Researcher: The target is a monooxygenase from Gammaproteobacteria, possibly a single domain of it: MITTIVNFTPPSAITLEDATDLFEKGADNYRVVPGLIRKYYLLSNDGSTAGGVYLWESKEKADAFYNQEWLQLIEDKYHCKPIISYFQTPVIVDNFADSLIVERPKP

The starting minibinder is: GIEDFTSDEAKDLAKMVKIPYKNYKDPRDHERVARAFRRVMRESFRKDRGYYEREYGSEAAMMAKVEAFVDELAAAN

Backbone model:
């Protein structure tokens, strides 16, 4: 599994109320993405930075998703360019689901 | 096409549905996105029936547009 962290800095800071409305309106867009297991929408405490944490089934799924069409949607909505960081995710703890997932690297 | 969907939210959702059809090679992923698109659109209708009935006429009419869009994507990819 792969985690991506997406960060972007809109031209003006966003209040939590406005960000909540904006994120909720777009949330269904991520309910249709194959290979996306979970997404968190994020806002910094001062509202200057927004983004998301995405848990993906594979790097292939993440790479196929983050394309020029997706980048254009983000730029149109938030008026800035995102930065995307990739992380391997060998261990997941989920206390809401009461689960521990371990993907051990193969020899 | 995308113009068959009446709100900015529905148009954006349709644009997102196109990404897996264009960029994912496995037909099972195409089927997964289509199933999710149908579910989300039907759920949206049922949460705001007044708005969606004005825009599409009925749930069946809206779902016919959803199916036509899915068929268009499948034929193109």
């Amino acid at each position: 599994m792969i985690t991506t962290i997406v960060n972007f800095t809109p031209p003006s800071a966003i209040t939590l109320e406005d960000a909540t409305d904006l994120f909720e309106k777009g949330a269904d867009n991520y309910r249709v993405v194959p290979g996306l297991i979970r997404k968190y929408y994020l806002l910094s405490n001062d509202g200057s930075t927004a983004g998301g944490v995405y848990l993906w089934e594979s790097k292939e799924k993440a790479d196929a998703f983050y394309n020029q069409e997706w980048l254009q949607l983000i730029e149109d909505k938030y008026h800035c360019k995102p930065i995307i960081s990739y992380f391997q995710t060998p261990v997941i703890v989920d206390n809401f689901a009461d689960s521990l997932i371990v993907e051990r690297p193969k020899p | 096409g995308i113009e068959d969907f009446t709100s900015d939210e529905a148009k954006d959702l349709a644009k997102m549905v196109k990404i897996p059809y264009k960029n994912y090679k496995d037909p099972r992923d195409h089927e997964r996105v289509a199933r999710a698109f149908r579910r989300v659109m039907r759920e949206s209708f049922r949460k705001d029936r007044g708005y969606y009935e004005r825009e599409y006429g009925s749930e069946a009419a809206m779902m016919a547009k959803v199916e036509a869009f899915v068929d268009e994507l499948a034929a193109a990819n």

Modeller: Every structure and binding outcome here comes from computation, and none from measurement.

Researcher: What does M16F/R32E do, with one swap in the binder's first helix and one in its second?

Modeller: Computed binding goes down sharply. Binder M16 lies against target N29, Y30, F65, W70 and L73, while binder R32 touches target P34 and pairs with E57, close to the like-charged K61. The candidate has no reliable placement on the target, so I can't describe new contacts or blame either swap. The starting design remains the template.

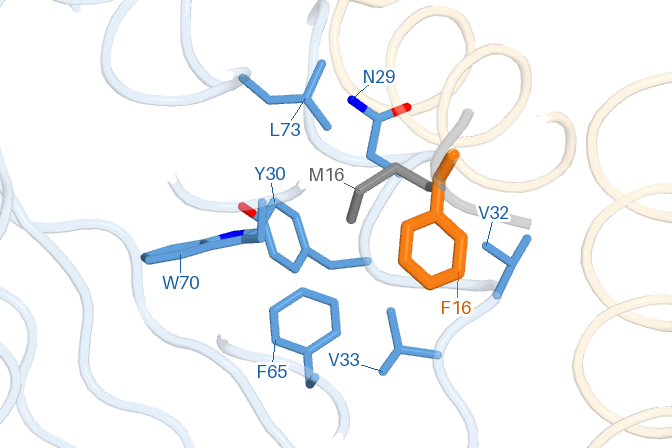
M16F near target N29, F65 and W70, with the candidate laid onto the earlier pose; in the close-ups, old side chains are gray, new ones orange and target residues blue. Throughout, dashed lines are the polar contacts of just the one model drawn; the text counts only contacts that most of the models share.

Researcher: And E9K/N23M, both in the first helix?

Modeller: Predicted affinity decreases. Binder K9 forms a salt bridge with target D28, but M23, though still against target A64, cannot keep the asparagine's hydrogen bond to that backbone. Binder L13 also loses its backbone hydrogen bond to target N29, and binder M16 leaves target Y30 and W70. These losses may outweigh the new charge pair.

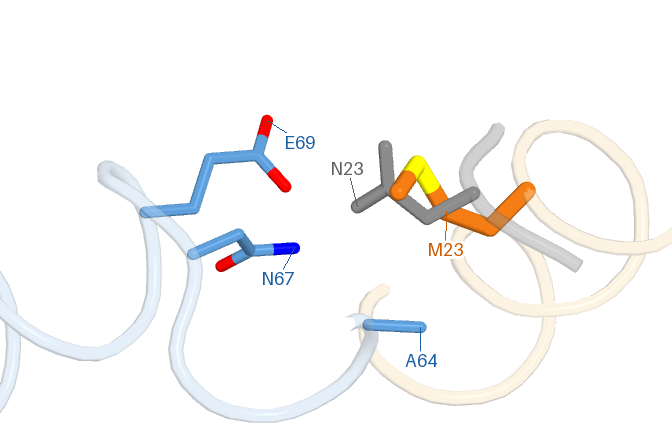
N23M with target A64, N67 and E69.

Researcher: What about R32E/A36R, in the second helix?

Modeller: The pair is predicted to be beneficial and becomes the template. Binder E32 still touches target P34, giving up the salt bridge to E57 but also removing a positive charge beside K61. Binder R36 keeps the alanine's contact with target V32 and adds a hydrogen bond to the target's V33 backbone. Either could help, and the gain comes despite binder N23 losing its bond to target A64.

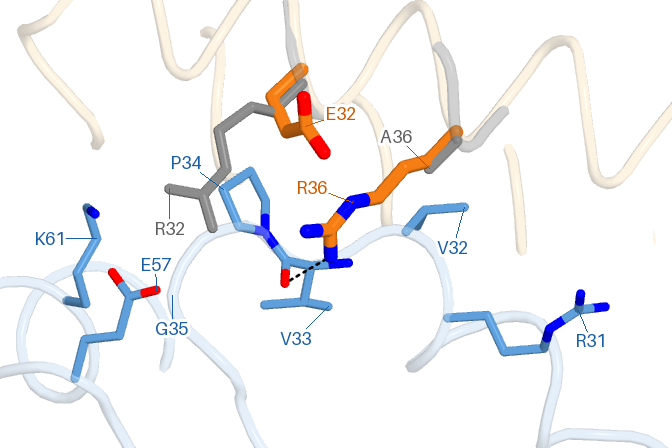
R32E and A36R with target V32, V33, P34, E57 and K61.

Researcher: How does V33F fare, in that same helix?

Modeller: The modelled interaction gets much weaker. The phenylalanine touches target V32 and P34, as the valine does, but contacts vanish along the first helix: binder K15 with target L73, binder M16 with target W70, and binder I19 with target F65. I infer that the ring is too bulky here and disturbs how the neighbouring helix sits.

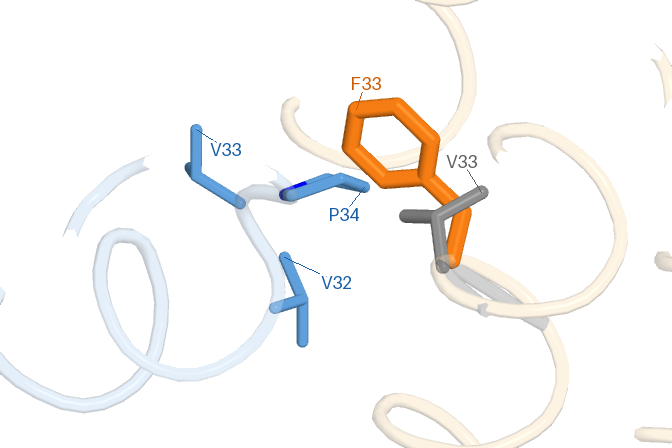
V33F with target V32, V33 and P34.

Researcher: What happens with Y24F, in the loop between those helices?

Modeller: Computed binding goes down. Binder Y24 hydrogen-bonds to the backbone of target P34 and K61, and rests against both, along with A64 and F65. Without the hydroxyl, the ring loses those bonds and the F65 contact, and binder E32 comes away from target P34. The hydroxyl probably helps seat the ring in this template.

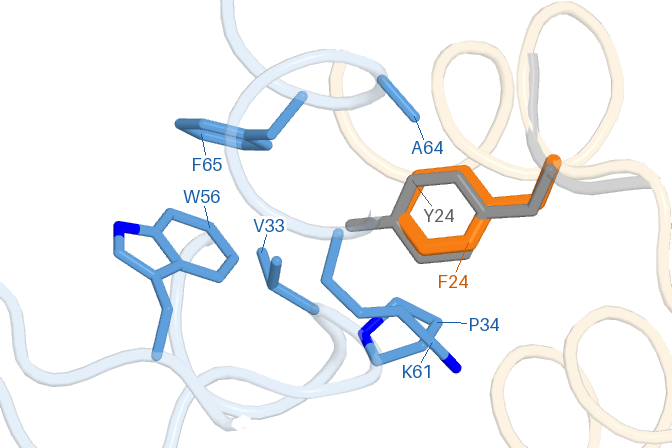
Y24F with target P34, K61, A64 and F65.

Researcher: And D29Y, in the second helix?

Modeller: It is predicted to be strongly deleterious. Binder D29 sits against target P34 and forms a salt bridge with K61. No dependable pose emerges with tyrosine, so its contacts are unknown. Losing the charge, adding a large ring, or both could be responsible.

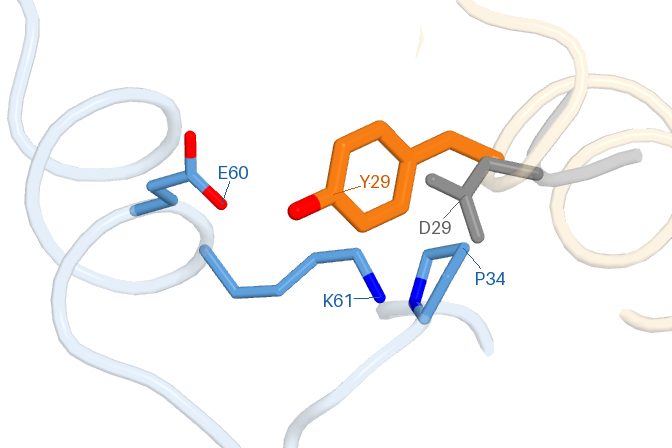
D29Y near target P34, E60 and K61, with the candidate laid onto the earlier pose.

Researcher: What comes of I19N/R36A, one swap in each of those helices?

Modeller: Predicted affinity decreases. Binder I19 covers target F65, E69 and W70, whereas the polar asparagine only grazes N67 and E69. Binder A36 still touches target V32 but cannot make the arginine's bond to the V33 backbone. Binder K15 and M16 lose contacts too. Both swaps give something up, so I can't divide the cost between them.

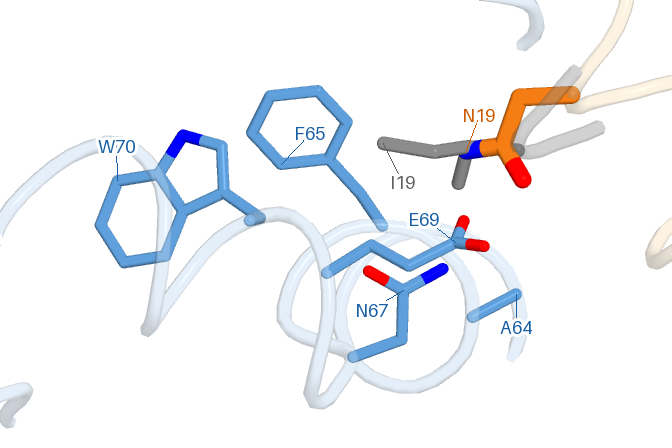
I19N with target F65, N67, E69 and W70.

Researcher: How about P20L, in the first helix?

Modeller: The modelled interaction gets stronger, and this is the new template. The proline touches only target P34, while leucine spans target V32, V33 and P34. Better coverage of that nonpolar patch is a likely reason, and removing a proline may also relax the helix. In exchange, binder M16 leaves target Y30 and W70, and binder I19 leaves target F65.

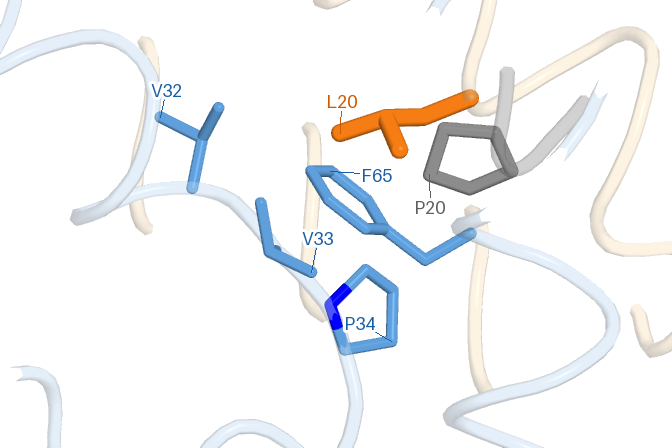
P20L with target V32, V33, P34 and F65.

Researcher: What does S44R do, further along the second helix?

Modeller: It is predicted to be neutral. The serine hardly reaches target D28, and arginine lies against it and makes a salt bridge. Meanwhile, binder L13 loses its backbone hydrogen bond to target N29. The two may cancel, or the charge pair may be worth little against competing water. The template stays.

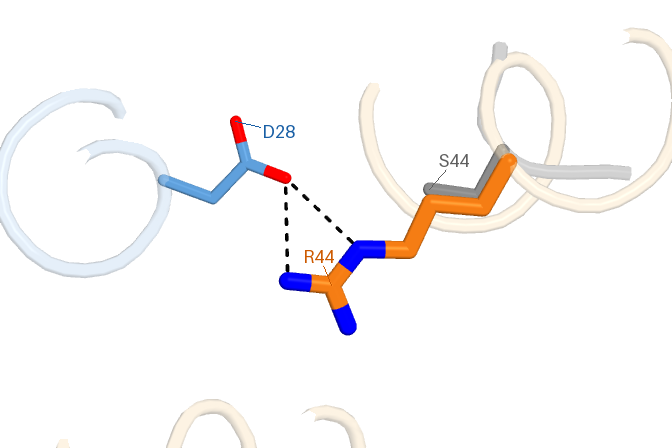
S44R with target D28.

Researcher: And I19N/K65V, in the first and fourth helices?

Modeller: Computed binding holds about level. In this template, binder I19 touches only target E69, a contact that asparagine all but loses, while binder N23 gains a hydrogen bond to target N67. Neither lysine nor valine at binder position 65 has a lasting contact with the target. Position 19 seems to have little left to lose now that it no longer covers the target's aromatic residues.

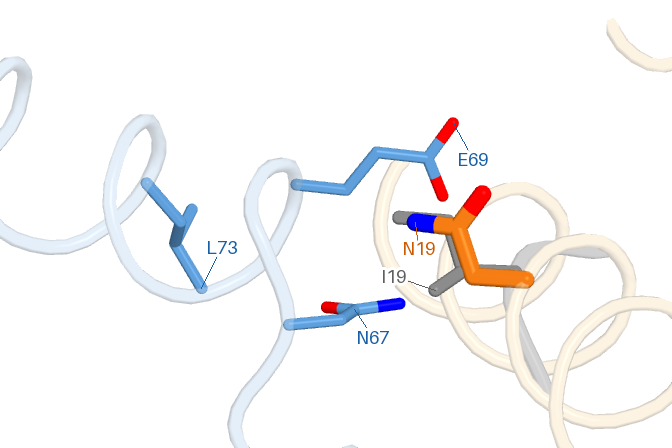
I19N with target N67, E69 and L73.

Researcher: What about D12E, in the first helix?

Modeller: Predicted affinity is essentially unchanged. The aspartate just brushes target N29, and the longer glutamate reaches a salt bridge with target K77. As with S44R, an added charge pair at the edge brings no clear return, so the swap isn't kept.

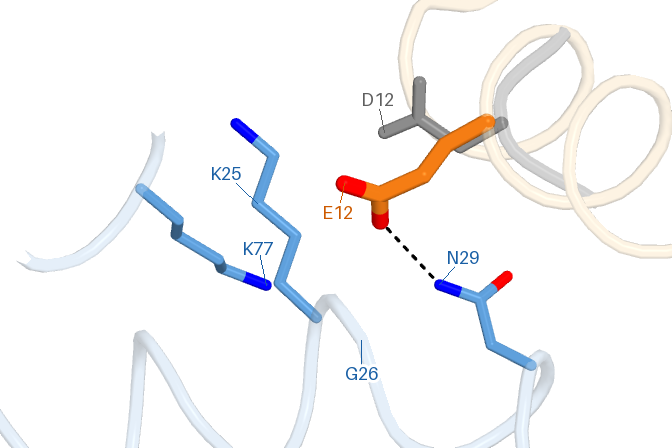
D12E with target K25, N29 and K77.

Researcher: How does E9Q fare, about a turn earlier?

Modeller: The modelled interaction stays much the same. Glutamate and glutamine both only skim target K25, so removing the negative charge probably has little to disrupt.

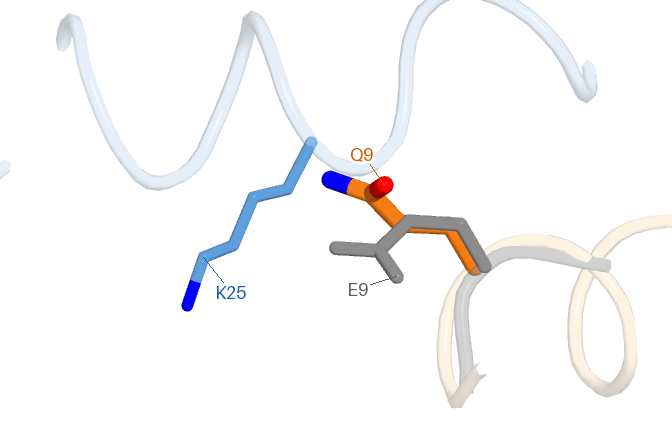
E9Q with target K25.

Researcher: What happens with M16F/Y24I, in the first helix and the loop after it?

Modeller: This candidate is predicted to be deleterious. Binder F16 extends the methionine's contacts from target N29 and F65 to include Y30, W70 and L73, and binder N23 gains a hydrogen bond to target E69. But binder I24 keeps only target P34, losing both backbone bonds and the contacts with K61, A64 and F65. I suspect the missing tyrosine, although the swaps come together.

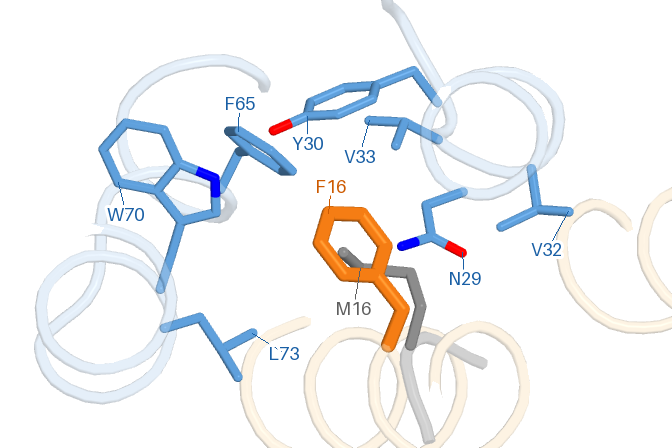
M16F with target N29, Y30, F65, W70 and L73.

Researcher: And V40Y, in the second helix?

Modeller: Computed binding goes down. Binder V40 fits against target D28 and R31. Tyrosine touches D28 and hydrogen-bonds to it, but loses R31. Even a new bond and a greater distance between binder R39 and the like-charged target R31 don't compensate, which suggests the compact valine fits better.

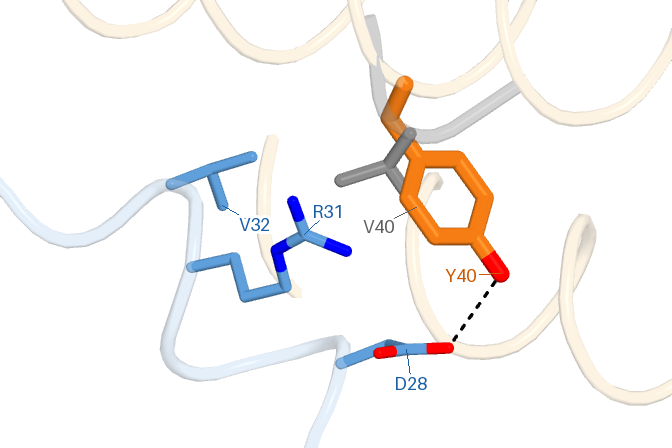
V40Y with target D28, R31 and V32.

Researcher: What comes of M16F/M63Q, in the first and fourth helices?

Modeller: The pair is predicted to be neutral. Binder F16 again adds target Y30, W70 and L73, and binder L20 picks up target F65, but binder L13 loses its backbone bond to target N29. Binder position 63 has no consistent target contact either way. Phenylalanine thus appears tolerated at 16 in this template, which points further toward Y24I as the problem in M16F/Y24I.

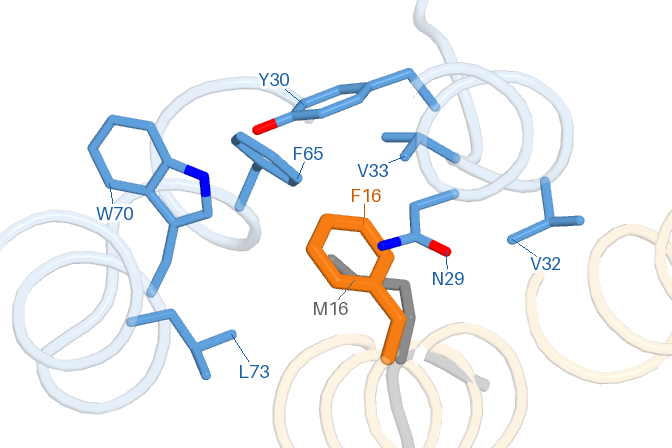
M16F with target Y30, F65, W70 and L73.

Researcher: How about V40F, in the second helix?

Modeller: The modelled interaction gets weaker. Like tyrosine, phenylalanine keeps target D28 and loses R31. Since both rings behave this way, with or without a hydroxyl, size or shape is the likely trouble.

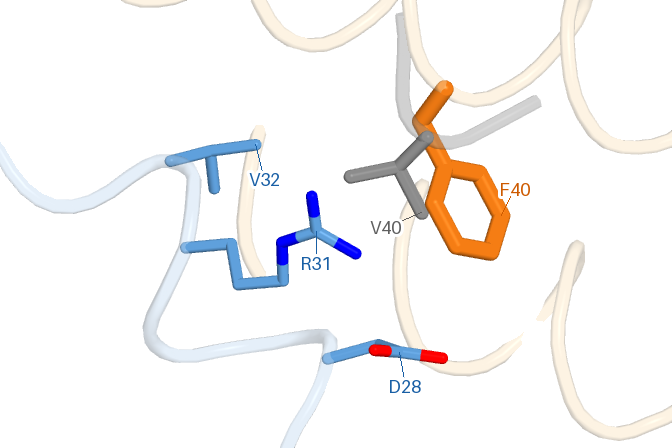
V40F with target D28, R31 and V32.

Researcher: What does I19N/Y24F do, in the first helix and the loop?

Modeller: Predicted affinity barely moves. Binder F24 loses the backbone hydrogen bonds but this time keeps target P34, K61, A64 and F65. Binder N19 stays against target E69, and binder N23 gains a bond to target N67. The retained ring contacts or that new bond may explain the contrast with Y24F alone, but the template differs too. The hydroxyl's value seems to depend on its surroundings.

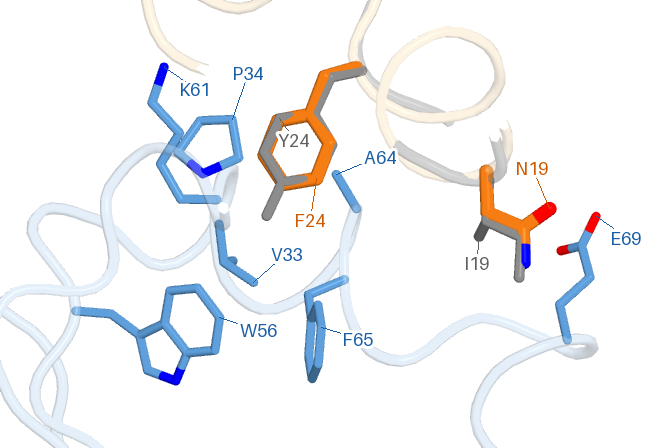
I19N and Y24F with target P34, K61, A64, F65 and E69.

Researcher: And E32S, in the second helix?

Modeller: Computed binding stays about where it is, and so does the template. Neither glutamate nor serine holds a steady target contact here. The negative charge looks dispensable, so any contribution from R32E may have come from removing the arginine.

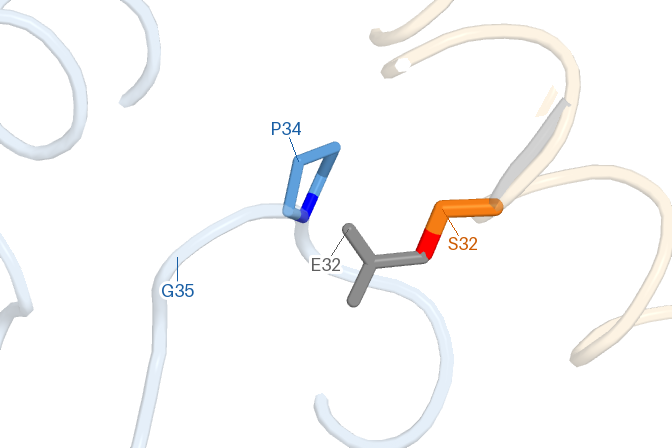
E32S with target P34 and G35.

Researcher: Which design is best overall?

Modeller: The one carrying P20L/R32E/A36R. Its modelled interface is confident, and its predicted binding is far stronger than that of the starting design. Its sequence is: GIEDFTSDEAKDLAKMVKILYKNYKDPRDHEEVARRFRRVMRESFRKDRGYYEREYGSEAAMMAKVEAFVDELAAAN

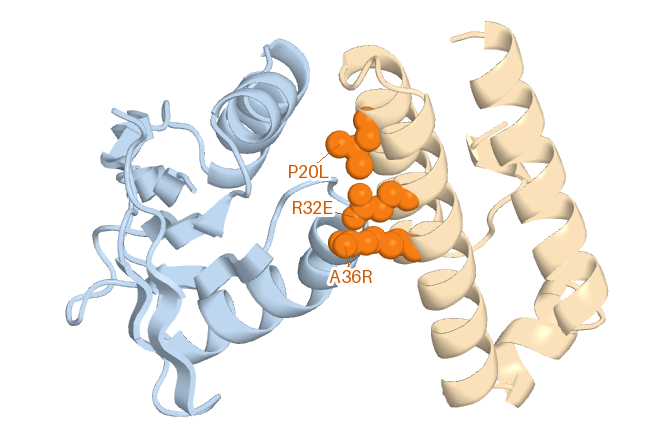
The whole final complex, with the target in pale blue, the binder in pale orange and the side chains that differ from the start as orange spheres.

Researcher: So what does this target want from a binder?

Modeller: The predictions favor close nonpolar coverage of target V32, V33 and P34. Leucine at binder position 20 spans all three, with binder L13, V33 and R36 around it. Arginine at 36 paired with a non-arginine residue at 32 is favored, though their shares aren't separated.

They also favor an aromatic ring at binder position 24 against target P34, K61, A64 and F65, preferably tyrosine for its backbone bonds, and aspartate at binder position 29 opposite target K61. At binder position 16, facing target N29 and F65, methionine serves, and phenylalanine can be tolerated with no clear gain. Binder K22 and E43 pair with target E69 and R31, but neither is varied, so their worth is unknown.

The swaps to avoid are large rings at binder positions 29, 33 and 40, where the predictions prefer compact side chains, and probably loss of the ring at 24. Extra salt bridges at the rim, from binder positions 12 or 44, bring no predicted benefit.